Editing a nanobody against Listeria SecB

Target, the preprotein translocase subunit SecB: MAAITFEDYFIEEAKYSRNKHFNPDTTDINLGTEFSAKINASNKEALVALNVVVGSLEDDNQPFFIEASIKGIFTFEDDEAQGISFDSYLKNNSVAILYPYIRSLVSDLTSRSNQFPAFYLPVINIAMYLEKDGRIEFNKN

Starting nanobody: DVQLQASGGGSVQAGGSLRLSCVASQNIEMFALLGWYRQVPGSQRERVALIVRRNTKYAGSVEGRFTISRDNAKNSIYLQMNNLKPEDSAVYYCRAFYDDYYWGQGTQVTVSS

Folding the sequences together gives this model.
């Protein structure tokens, strides 16, 4: 068992905007999604921000724009040899732990619009997605 | 940028009590982590007590003897240290963490036998 604890999370930003330029003739709507993460770690504590942007206000084939950000609080426990570094956990496990929460938030934002069905973020390996394109900003002091 | 000012250290006999205070230069209500750490010369700083939102955590060596608390109106964090032991002697630091790390100046605690 990892010696690292997910303590809690909170919402940093939750924004939904209808794209009033949306072309109503658009058929196969394919919402763009982009994720990023920012990790601030020190000693045995870290804040992990997971961010997502869905849609656009500048593409008339996108019906809305969502900007969402959550932060997770993680601590590393003393006196346990695990073989998994805190840094590796933060880049991989922490974002995977946070993903369902931001997925739920996005779903809530779209469903509460009362104009579009709930949008569910894809089932993906979020850690691999973030690492592949260098989407993690990691700050350690 | 947050400034933290720790105070309340001193010398006490084993079994005694001290209360440490830490005053922040800005509102602490929004901070994700607030805590107390201690350091013996030649060692790394070690976590003593932590407030994570509304929950608290303690190092095993101080659990039941130390109590961390906060007063948001005074932008202050406290550490009540009871039944002090010589091994509790250290420089104590307060810490706050919101989006970056902030440390206070240390305050010396010395517990004599």
């Amino acid at each position: 068992m990892a010696a690292i604890t997910f303590e809690d999370y909170f919402i940093e930003e939750a924004k939904y905007s209808r794209n009033k330029h949306f072309n109503p003739d658009t058929t196969d709507i394919n919402l763009g999604t982009e994720f990023s993460a920012k990790i601030n770690a020190s000693n045995k504590e870290a804040l992990v921000a997971l961010n997502v942007v869905v849609g656009s206000l500048e593409d008339d084939n996108q019906p809305f724009f969502i900007e969402a950000s959550i932060k997770g609080i993680f601590t590393f426990e003393d006196d346990e040899a695990q073989g998994i570094s805190f840094d590796s956990y933060l880049k991989n496990n922490s974002v995977a732990i946070l993903y369902p929460y931001i997925r739920s938030l996005v779903s809530d934002l779209t469903s509460r619009s009362n104009q579009f069905p709930a949008f569910y973020l894809p089932v993906i390996n979020i850690a691999m997605y973030l690492e592949k394109d260098g989407r993690i900003e990691f700050n350690k002091n | 940028d947050v400034q933290l000012q720790a105070s309340g250290g001193g010398s006490v006999q084993a079994g005694g009590s001290l209360r440490l205070s830490c005053v922040a230069s800005q509102n602490i209500e929004m901070f994700a982590l607030l805590g107390w750490y201690r350091q013996v010369p030649g060692s790394q700083r070690e976590r003593v007590a932590l407030i994570v939102r509304r929950n608290t955590k303690y190092a095993g060596s101080v659990e039941g003897r130390f109590t961390i608390s906060r007063d948001n109106a005074k932008n202050s964090i406290y550490l009540q240290m009871n039944n002090l032991k010589p091994e509790d002697s250290a420089v104590y630091y307060c810490r706050a963490f919101y989006d970056d790390y902030y440390w206070g100046q240390g305050t010396q605690v010395t517990v004599s036998s």

The site lies mostly on SecB's strands, where the acidic Glu7, Asp8 and Glu45 accompany hydrophobic Leu47 and Ile73 and a largely polar stretch from Asn40 to Lys44. Numbering is sequential along each chain, not by an antibody scheme. All structures and outcomes here are computed, and none has been tested experimentally. Each round edits the parent sequence, the best design so far, which only a predicted improvement replaces.

1. Problem: Binder Leu33 in CDR1 packs against target Glu45 and Ile73, while Leu50 in CDR2 grazes Glu45 and Thr75. Is p.Leu33Tyr/p.Leu50Lys positive, negative or null for affinity? Solution: Strongly negative, by prediction. No reliable bound structure emerges, so contacts cannot explain it, though a bulky ring or a buried charge might disrupt packing.

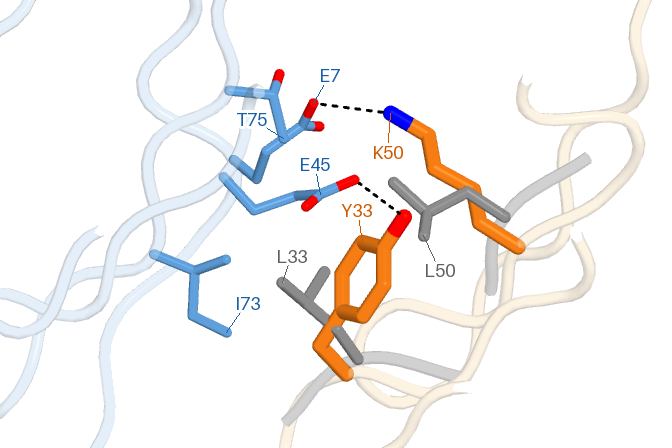
The p.Leu33Tyr/p.Leu50Lys edits near Glu45, Ile73 and Thr75, with old side chains gray, new ones orange and target residues blue. The close-ups each come from a single predicted structure, whose polar contacts are dashed; the description keeps to bonds found in a majority of the models.

2. Problem: In CDR3, Asp99 hydrogen-bonds through its backbone to target Asn40, and Asp100 has no lasting contact. Before we order p.Asp99Phe/p.Asp100Glu, does it hurt binding? Solution: Yes, predicted binding suffers. Phe99 loses that bond and only brushes target Glu12, while Glu100 stays unengaged. A hydrophobic ring probably suits these polar surroundings poorly.

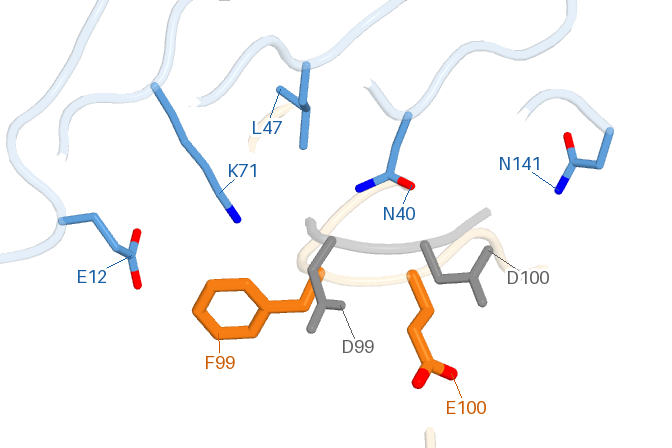
The p.Asp99Phe/p.Asp100Glu edits with target Glu12 and Asn40.

3. Problem: Val52 in CDR2 rests on target Glu7 and Ile73, and Asp99 has its backbone bond to Asn40. Would switching to p.Val52Ile/p.Asp99Glu improve our binder? Solution: Yes, a predicted improvement, and the new parent sequence. Ile52 keeps the same partners, while Glu99 packs against target Asn40 and forms salt bridges with Lys38 and Lys71. Its extra methylene plausibly brings the charge within reach, though either edit may contribute.

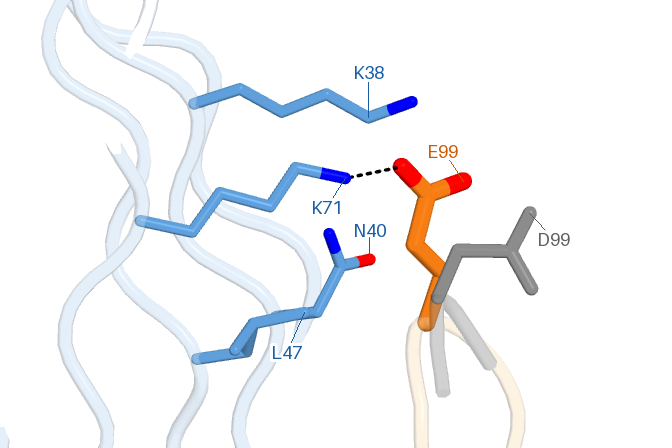
The p.Asp99Glu edit with target Lys38, Asn40 and Lys71.

4. Problem: In CDR1, Met30 has no regular partner, and Leu33 now leans only on target Glu45. Could p.Met30Gln/p.Leu33Ile weaken the interaction? Solution: Unlikely; it is predicted to strengthen it, and both edits carry forward. Gln30 remains free, while Ile33 reaches target Ile73 as well as Glu45. Its branched shape may fit better, although the two edits are not separated.

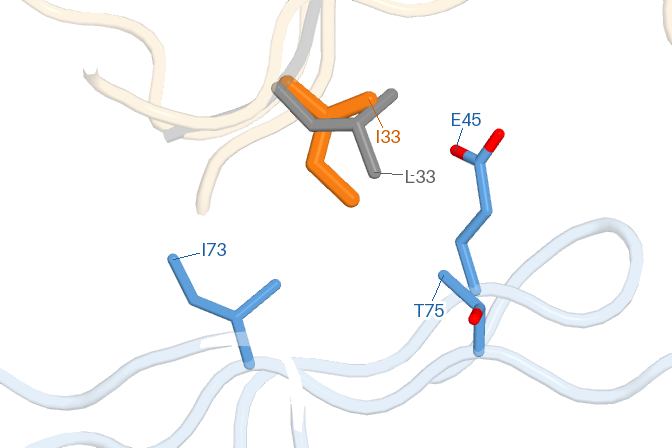
The p.Leu33Ile edit with target Glu45 and Ile73.

5. Problem: Arg53 in CDR2 forms a salt bridge with target Asp8 and packs against Phe10 and Ile73. Phe97 in CDR3 covers target Asn40 to Ser42, Glu45 and Ala46. If built, would p.Arg53Lys/p.Phe97Tyr beat the parent sequence? Solution: Probably not; it is predicted to fall short. Lys53 keeps the bridge and bonds to target Tyr9's backbone but leaves both hydrophobic partners, and Tyr97 touches only Asn40 and Leu47. Both apparently sacrifice useful packing.

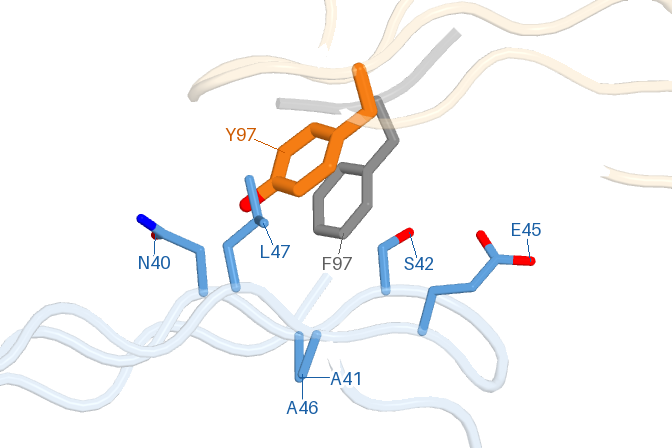
The p.Phe97Tyr edit with target Asn40 to Ser42 and Glu45 to Leu47.

6. Problem: Beside Phe97 and its patch around target Ser42 and Glu45, binder Tyr98 packs against Phe10, Leu47 and Lys71 and hydrogen-bonds to Glu12 and Lys71. Suppose we introduce p.Phe97Met/p.Tyr98Ser: what happens to binding? Solution: Little change is predicted. Met97 covers target Ala41, Ser42, Glu45 and Leu47, while Ser98 only skims the surface. Tyr98's contacts may be worth less than they appear.

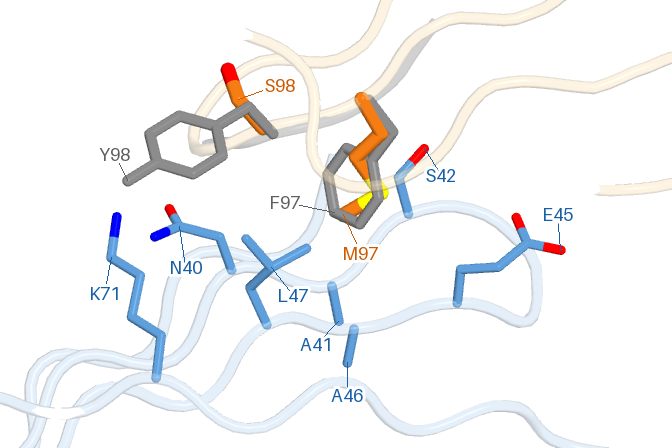
The p.Phe97Met/p.Tyr98Ser edits with target Ser42, Glu45, Leu47 and Lys71.

7. Problem: Ala32 in CDR1 sits against target Leu47 and Ile73, and Arg54 in CDR2 brushes Asp8. How does p.Ala32Val/p.Arg54Gln rate for affinity: positive, negative or null? Solution: Null, the prediction says. Val32 trades target Leu47 for Phe10, and Gln54 finds no stable partner. One hydrophobic contact seems simply to replace another.

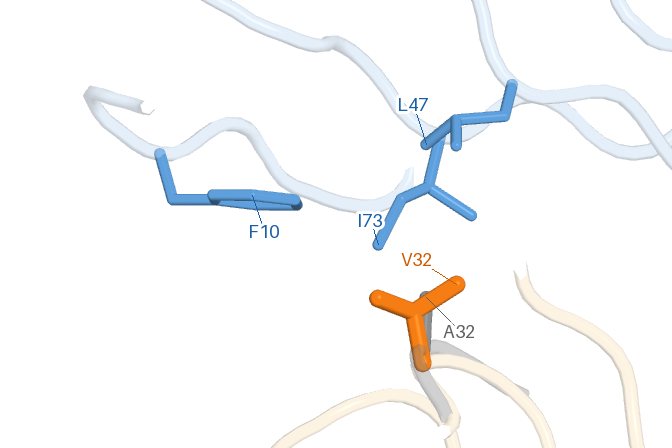
The p.Ala32Val edit with target Phe10, Leu47 and Ile73.

8. Problem: Ala32 still meets target Leu47 and Ile73, and Tyr98 engages Phe10, Glu12, Leu47 and Lys71. Would ordering p.Ala32Val/p.Tyr98Gly cost us binding? Solution: No, it is predicted to help, and becomes the parent sequence. Val32 packs on target Phe10 and Ile73. Gly98 hardly touches anything, but neighboring Glu99 gains a hydrogen bond to target Asn40 and packing against Leu47. Perhaps glycine lets the loop settle while valine takes over Phe10.

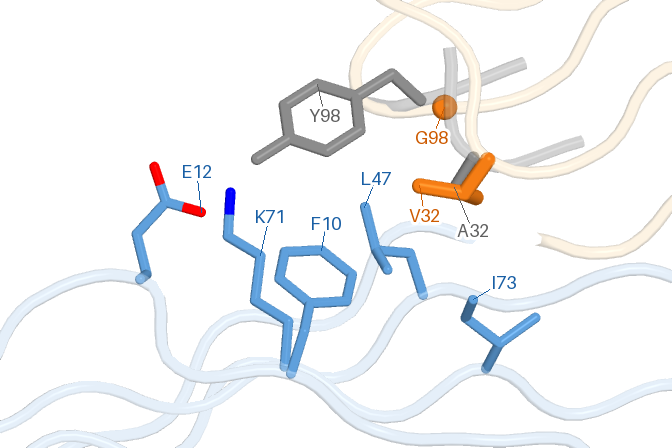
The p.Ala32Val/p.Tyr98Gly edits with target Phe10, Leu47 and Ile73.

9. Problem: In CDR3, Phe97 now lies across target Ser42 and Glu45 to Leu47, and Tyr101 rests on Ser42 and Asn141. Would p.Phe97Pro/p.Tyr101Val be an upgrade? Solution: No, a predicted setback. Pro97 retains only target Glu45, and Val101 loses contact. These smaller side chains probably leave too much uncovered, and proline may also constrain the loop.

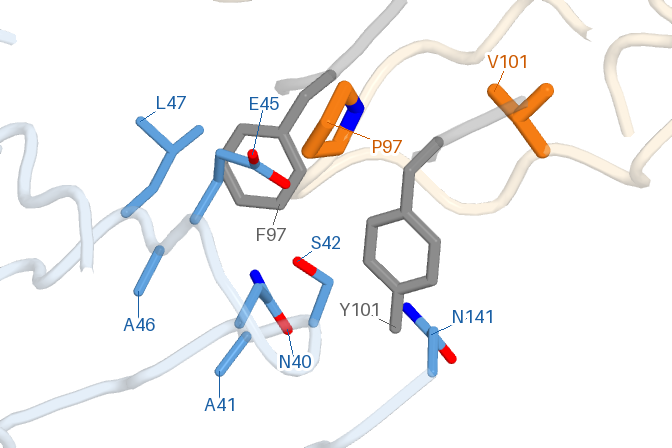
The p.Phe97Pro/p.Tyr101Val edits with target Ser42, Glu45 and Asn141.

10. Problem: Arg54 now forms a salt bridge with target Asp8, while Tyr101 contacts Ser42 and Asn141. Could p.Arg54Asp/p.Tyr101Asp loosen the complex? Solution: Unlikely; predicted binding stays similar. Asp54 disengages, and Asp101 packs against and hydrogen-bonds to target Ser42. Arg54's bridge looks dispensable, and the new bond may make up for the ring.

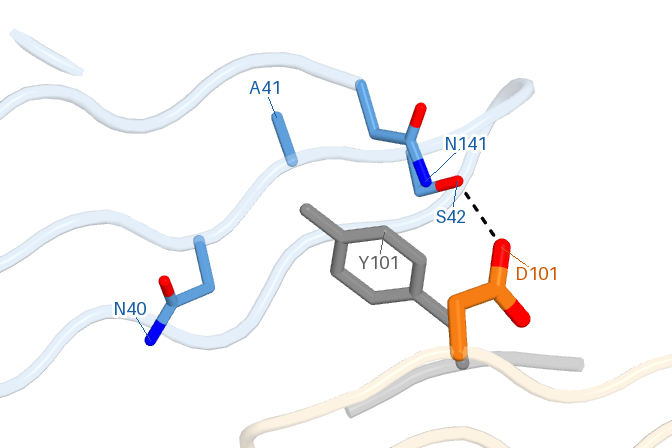
The p.Tyr101Asp edit with target Ser42 and Asn141.

11. Problem: Leu50 lightly touches target Glu45 and Thr75, and Gly98 grazes Leu47. Would a p.Leu50Ile/p.Gly98His variant outdo the parent sequence? Solution: Probably not; it falls far short in the prediction. Both new residues remain marginal, yet binder Phe97 loses target Ser42 and Glu45. A shifted CDR3 is possible, but the edited residues' own contacts explain little.

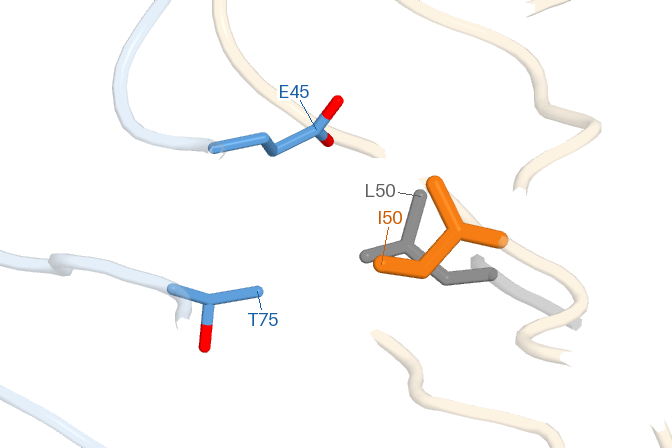
The p.Leu50Ile edit with target Glu45 and Thr75.

12. Problem: Ile33 packs against target Glu45 and Ile73, while Arg53 pairs with Asp8 and lies on Phe10 and Ile73. What would p.Ile33Lys/p.Arg53Ile do to binding? Solution: It is predicted to weaken greatly. Lys33 gains a salt bridge to target Glu45 and a hydrogen bond to Thr75 but leaves Ile73. Ile53 keeps the packing without the bridge. The new polar bonds apparently cannot repay those losses.

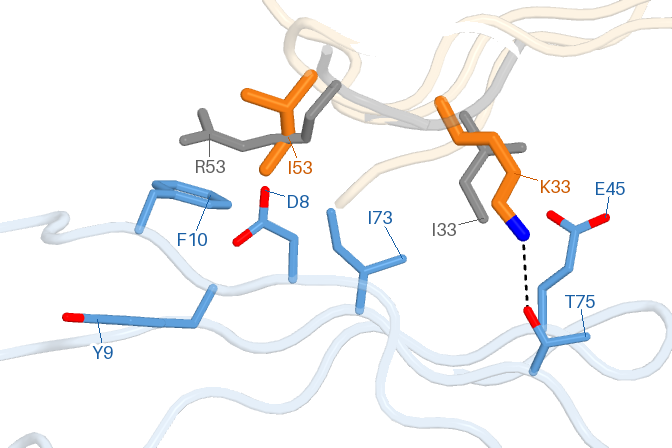
The p.Ile33Lys/p.Arg53Ile edits with target Asp8, Glu45, Ile73 and Thr75.

13. Problem: Arg95 in CDR3 hydrogen-bonds to the backbone and side chain of target Ser42 and forms a salt bridge with Glu45; Gly98 skims Leu47. Is p.Arg95Asn/p.Gly98Val positive, negative or null? Solution: Strongly negative for predicted affinity. Asn95, short and neutral, loses all those bonds, and Val98 adds nothing. Either the lost bonds or a stiffer loop could be responsible.

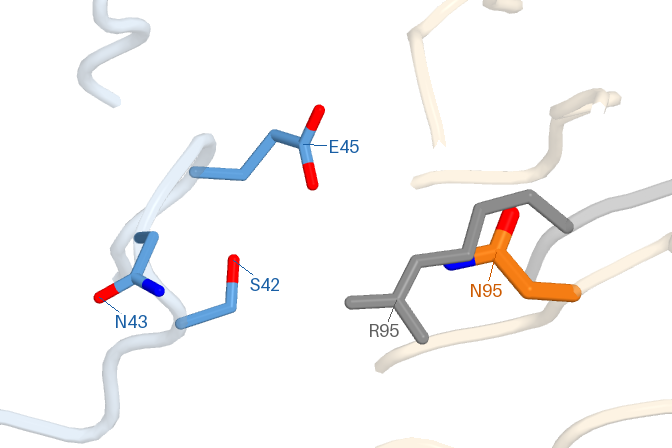
The p.Arg95Asn edit with target Ser42 and Glu45.

14. Problem: Gln30 has no consistent partner, and Phe97 spans target Ser42 and Glu45 to Leu47. Before we order p.Gln30Arg/p.Phe97Met, does it harm binding? Solution: Yes, computed binding suffers. Arg30 stays free, Met97 trades target Leu47 for Ala41, and binder Glu99 loses its hold on Asn40 and Leu47. Methionine is tolerated in round 6, so its effect may depend on its neighbors, or Arg30 may be responsible.

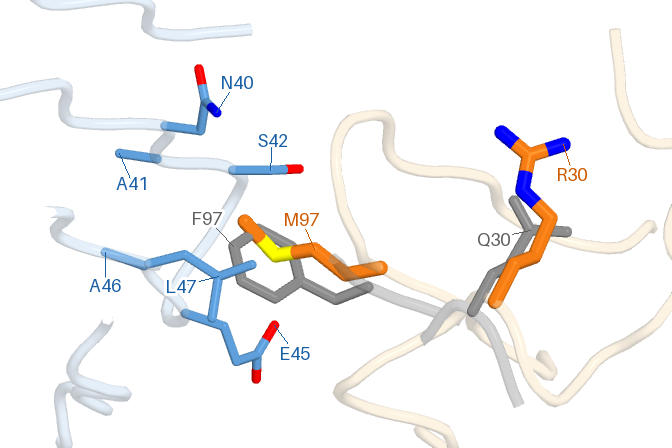
The p.Gln30Arg/p.Phe97Met edits with target Ala41, Glu45 and Leu47.

15. Problem: Arg95 bonds to target Ser42 and Glu45, and Gly98 brushes Leu47. Would adopting p.Arg95Lys/p.Gly98Val improve our binder? Solution: No, a large predicted setback. Lys95 preserves arginine's bonds, while Val98 merely grazes target Leu47 and Lys71. Suspicion falls on valine, shared with round 13, whose branching may restrict the backbone, though it is never tested alone.

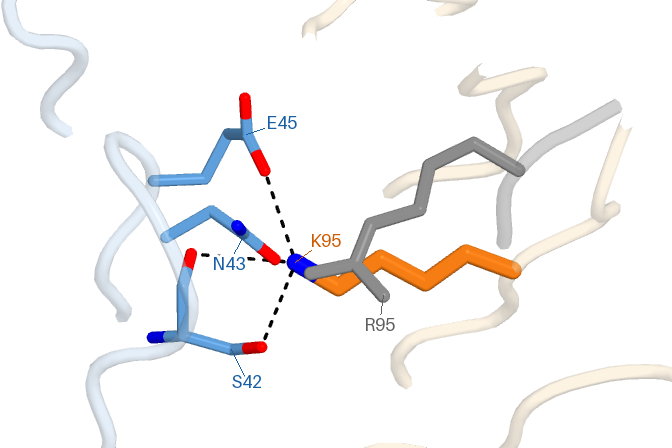
The p.Arg95Lys edit with target Ser42 and Glu45.

16. Problem: Ile33 contacts target Glu45 and Ile73, and Phe97 covers Ser42 and Glu45 to Leu47. Could p.Ile33Asn/p.Phe97Leu weaken the interaction? Solution: Yes, and greatly, by prediction. Asn33 exchanges its packing for a hydrogen bond to target Glu45, and Leu97 scarcely reaches Glu45 and Ala46. The likely cost is lost nonpolar contact at the center of the site.

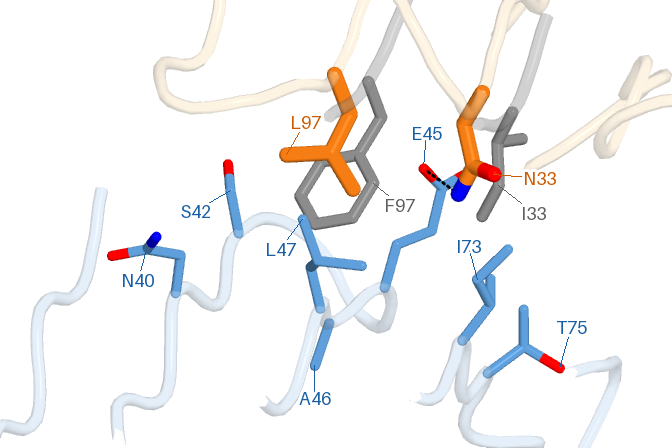
The p.Ile33Asn/p.Phe97Leu edits with target Glu45, Ala46, Leu47 and Ile73.

17. Problem: Glu99 bridges target Lys38 and Lys71 and contacts Asn40 and Leu47, while Tyr101 lies against Ser42 and Asn141. If made, would p.Glu99Lys/p.Tyr101Phe beat the parent sequence? Solution: Probably not; it is expected to fall short. Phe101 keeps tyrosine's partners, but Lys99 only brushes target Asn40. A positive charge facing two lysines is the likelier cause.

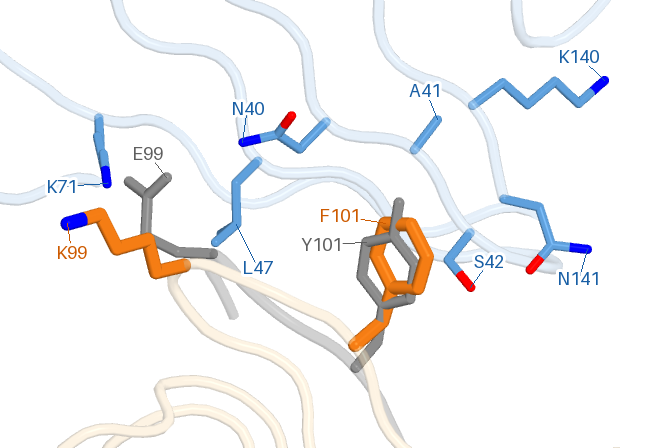
The p.Glu99Lys/p.Tyr101Phe edits with target Asn40, Ser42, Lys71 and Asn141.

18. Problem: Gly98 just reaches target Leu47, and Tyr101 packs against Ser42 and Asn141. Suppose we introduce p.Gly98Ser/p.Tyr101Asp: how does binding respond? Solution: Hardly at all, in the prediction. Ser98 skims target Asn40 and Leu47, and Asp101 again hydrogen-bonds to Ser42. The loop seems to accommodate serine more easily than valine or histidine.

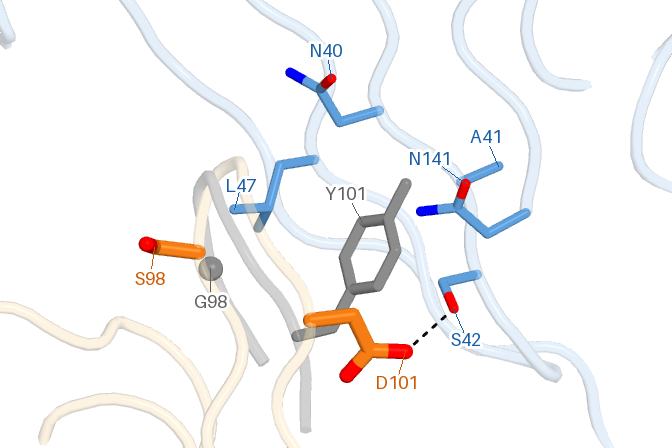
The p.Gly98Ser/p.Tyr101Asp edits with target Asn40, Ser42 and Leu47.

The best design comes from round 8 and carries p.Met30Gln/p.Ala32Val/p.Leu33Ile/p.Val52Ile/p.Tyr98Gly/p.Asp99Glu. It is predicted to bind far better than the starting nanobody, with a confidently modelled interface.

Final sequence: DVQLQASGGGSVQAGGSLRLSCVASQNIEQFVILGWYRQVPGSQRERVALIIRRNTKYAGSVEGRFTISRDNAKNSIYLQMNNLKPEDSAVYYCRAFGEDYYWGQGTQVTVSS

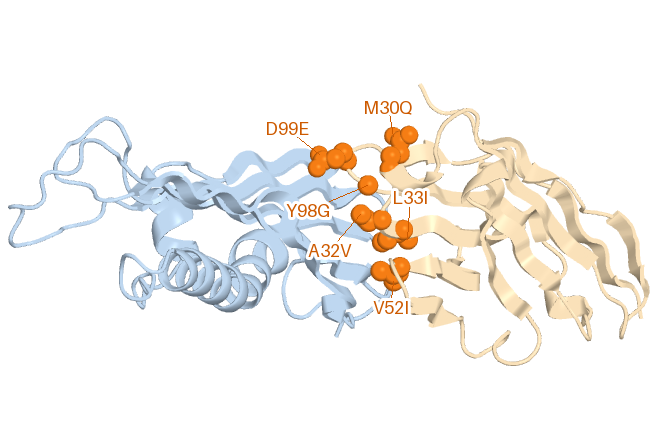
The final complex, with the target pale blue, the binder pale orange and side chains that differ from the start as orange spheres.

What does this target want? With the caution that every edit comes in a pair, the predictions favor compact hydrophobic residues at binder positions 32, 33 and 52 around target Ile73, and phenylalanine at 97 over Glu45 to Leu47. They favor complementary charges with sufficient reach: Glu99 for target Lys38 and Lys71, Arg95 for Glu45 and Ser42, and Arg53, which both pairs with Asp8 and packs against Phe10. Binder Tyr37, Arg47 and Lys57, never edited, add polar bonds.

Glycine or serine suits binder position 98, position 54 tolerates change, and 101 accepts tyrosine or aspartate. The predictions argue against polar or bulky residues at 33, replacing Leu50, valine or histidine at 98, and lysine or phenylalanine at 99.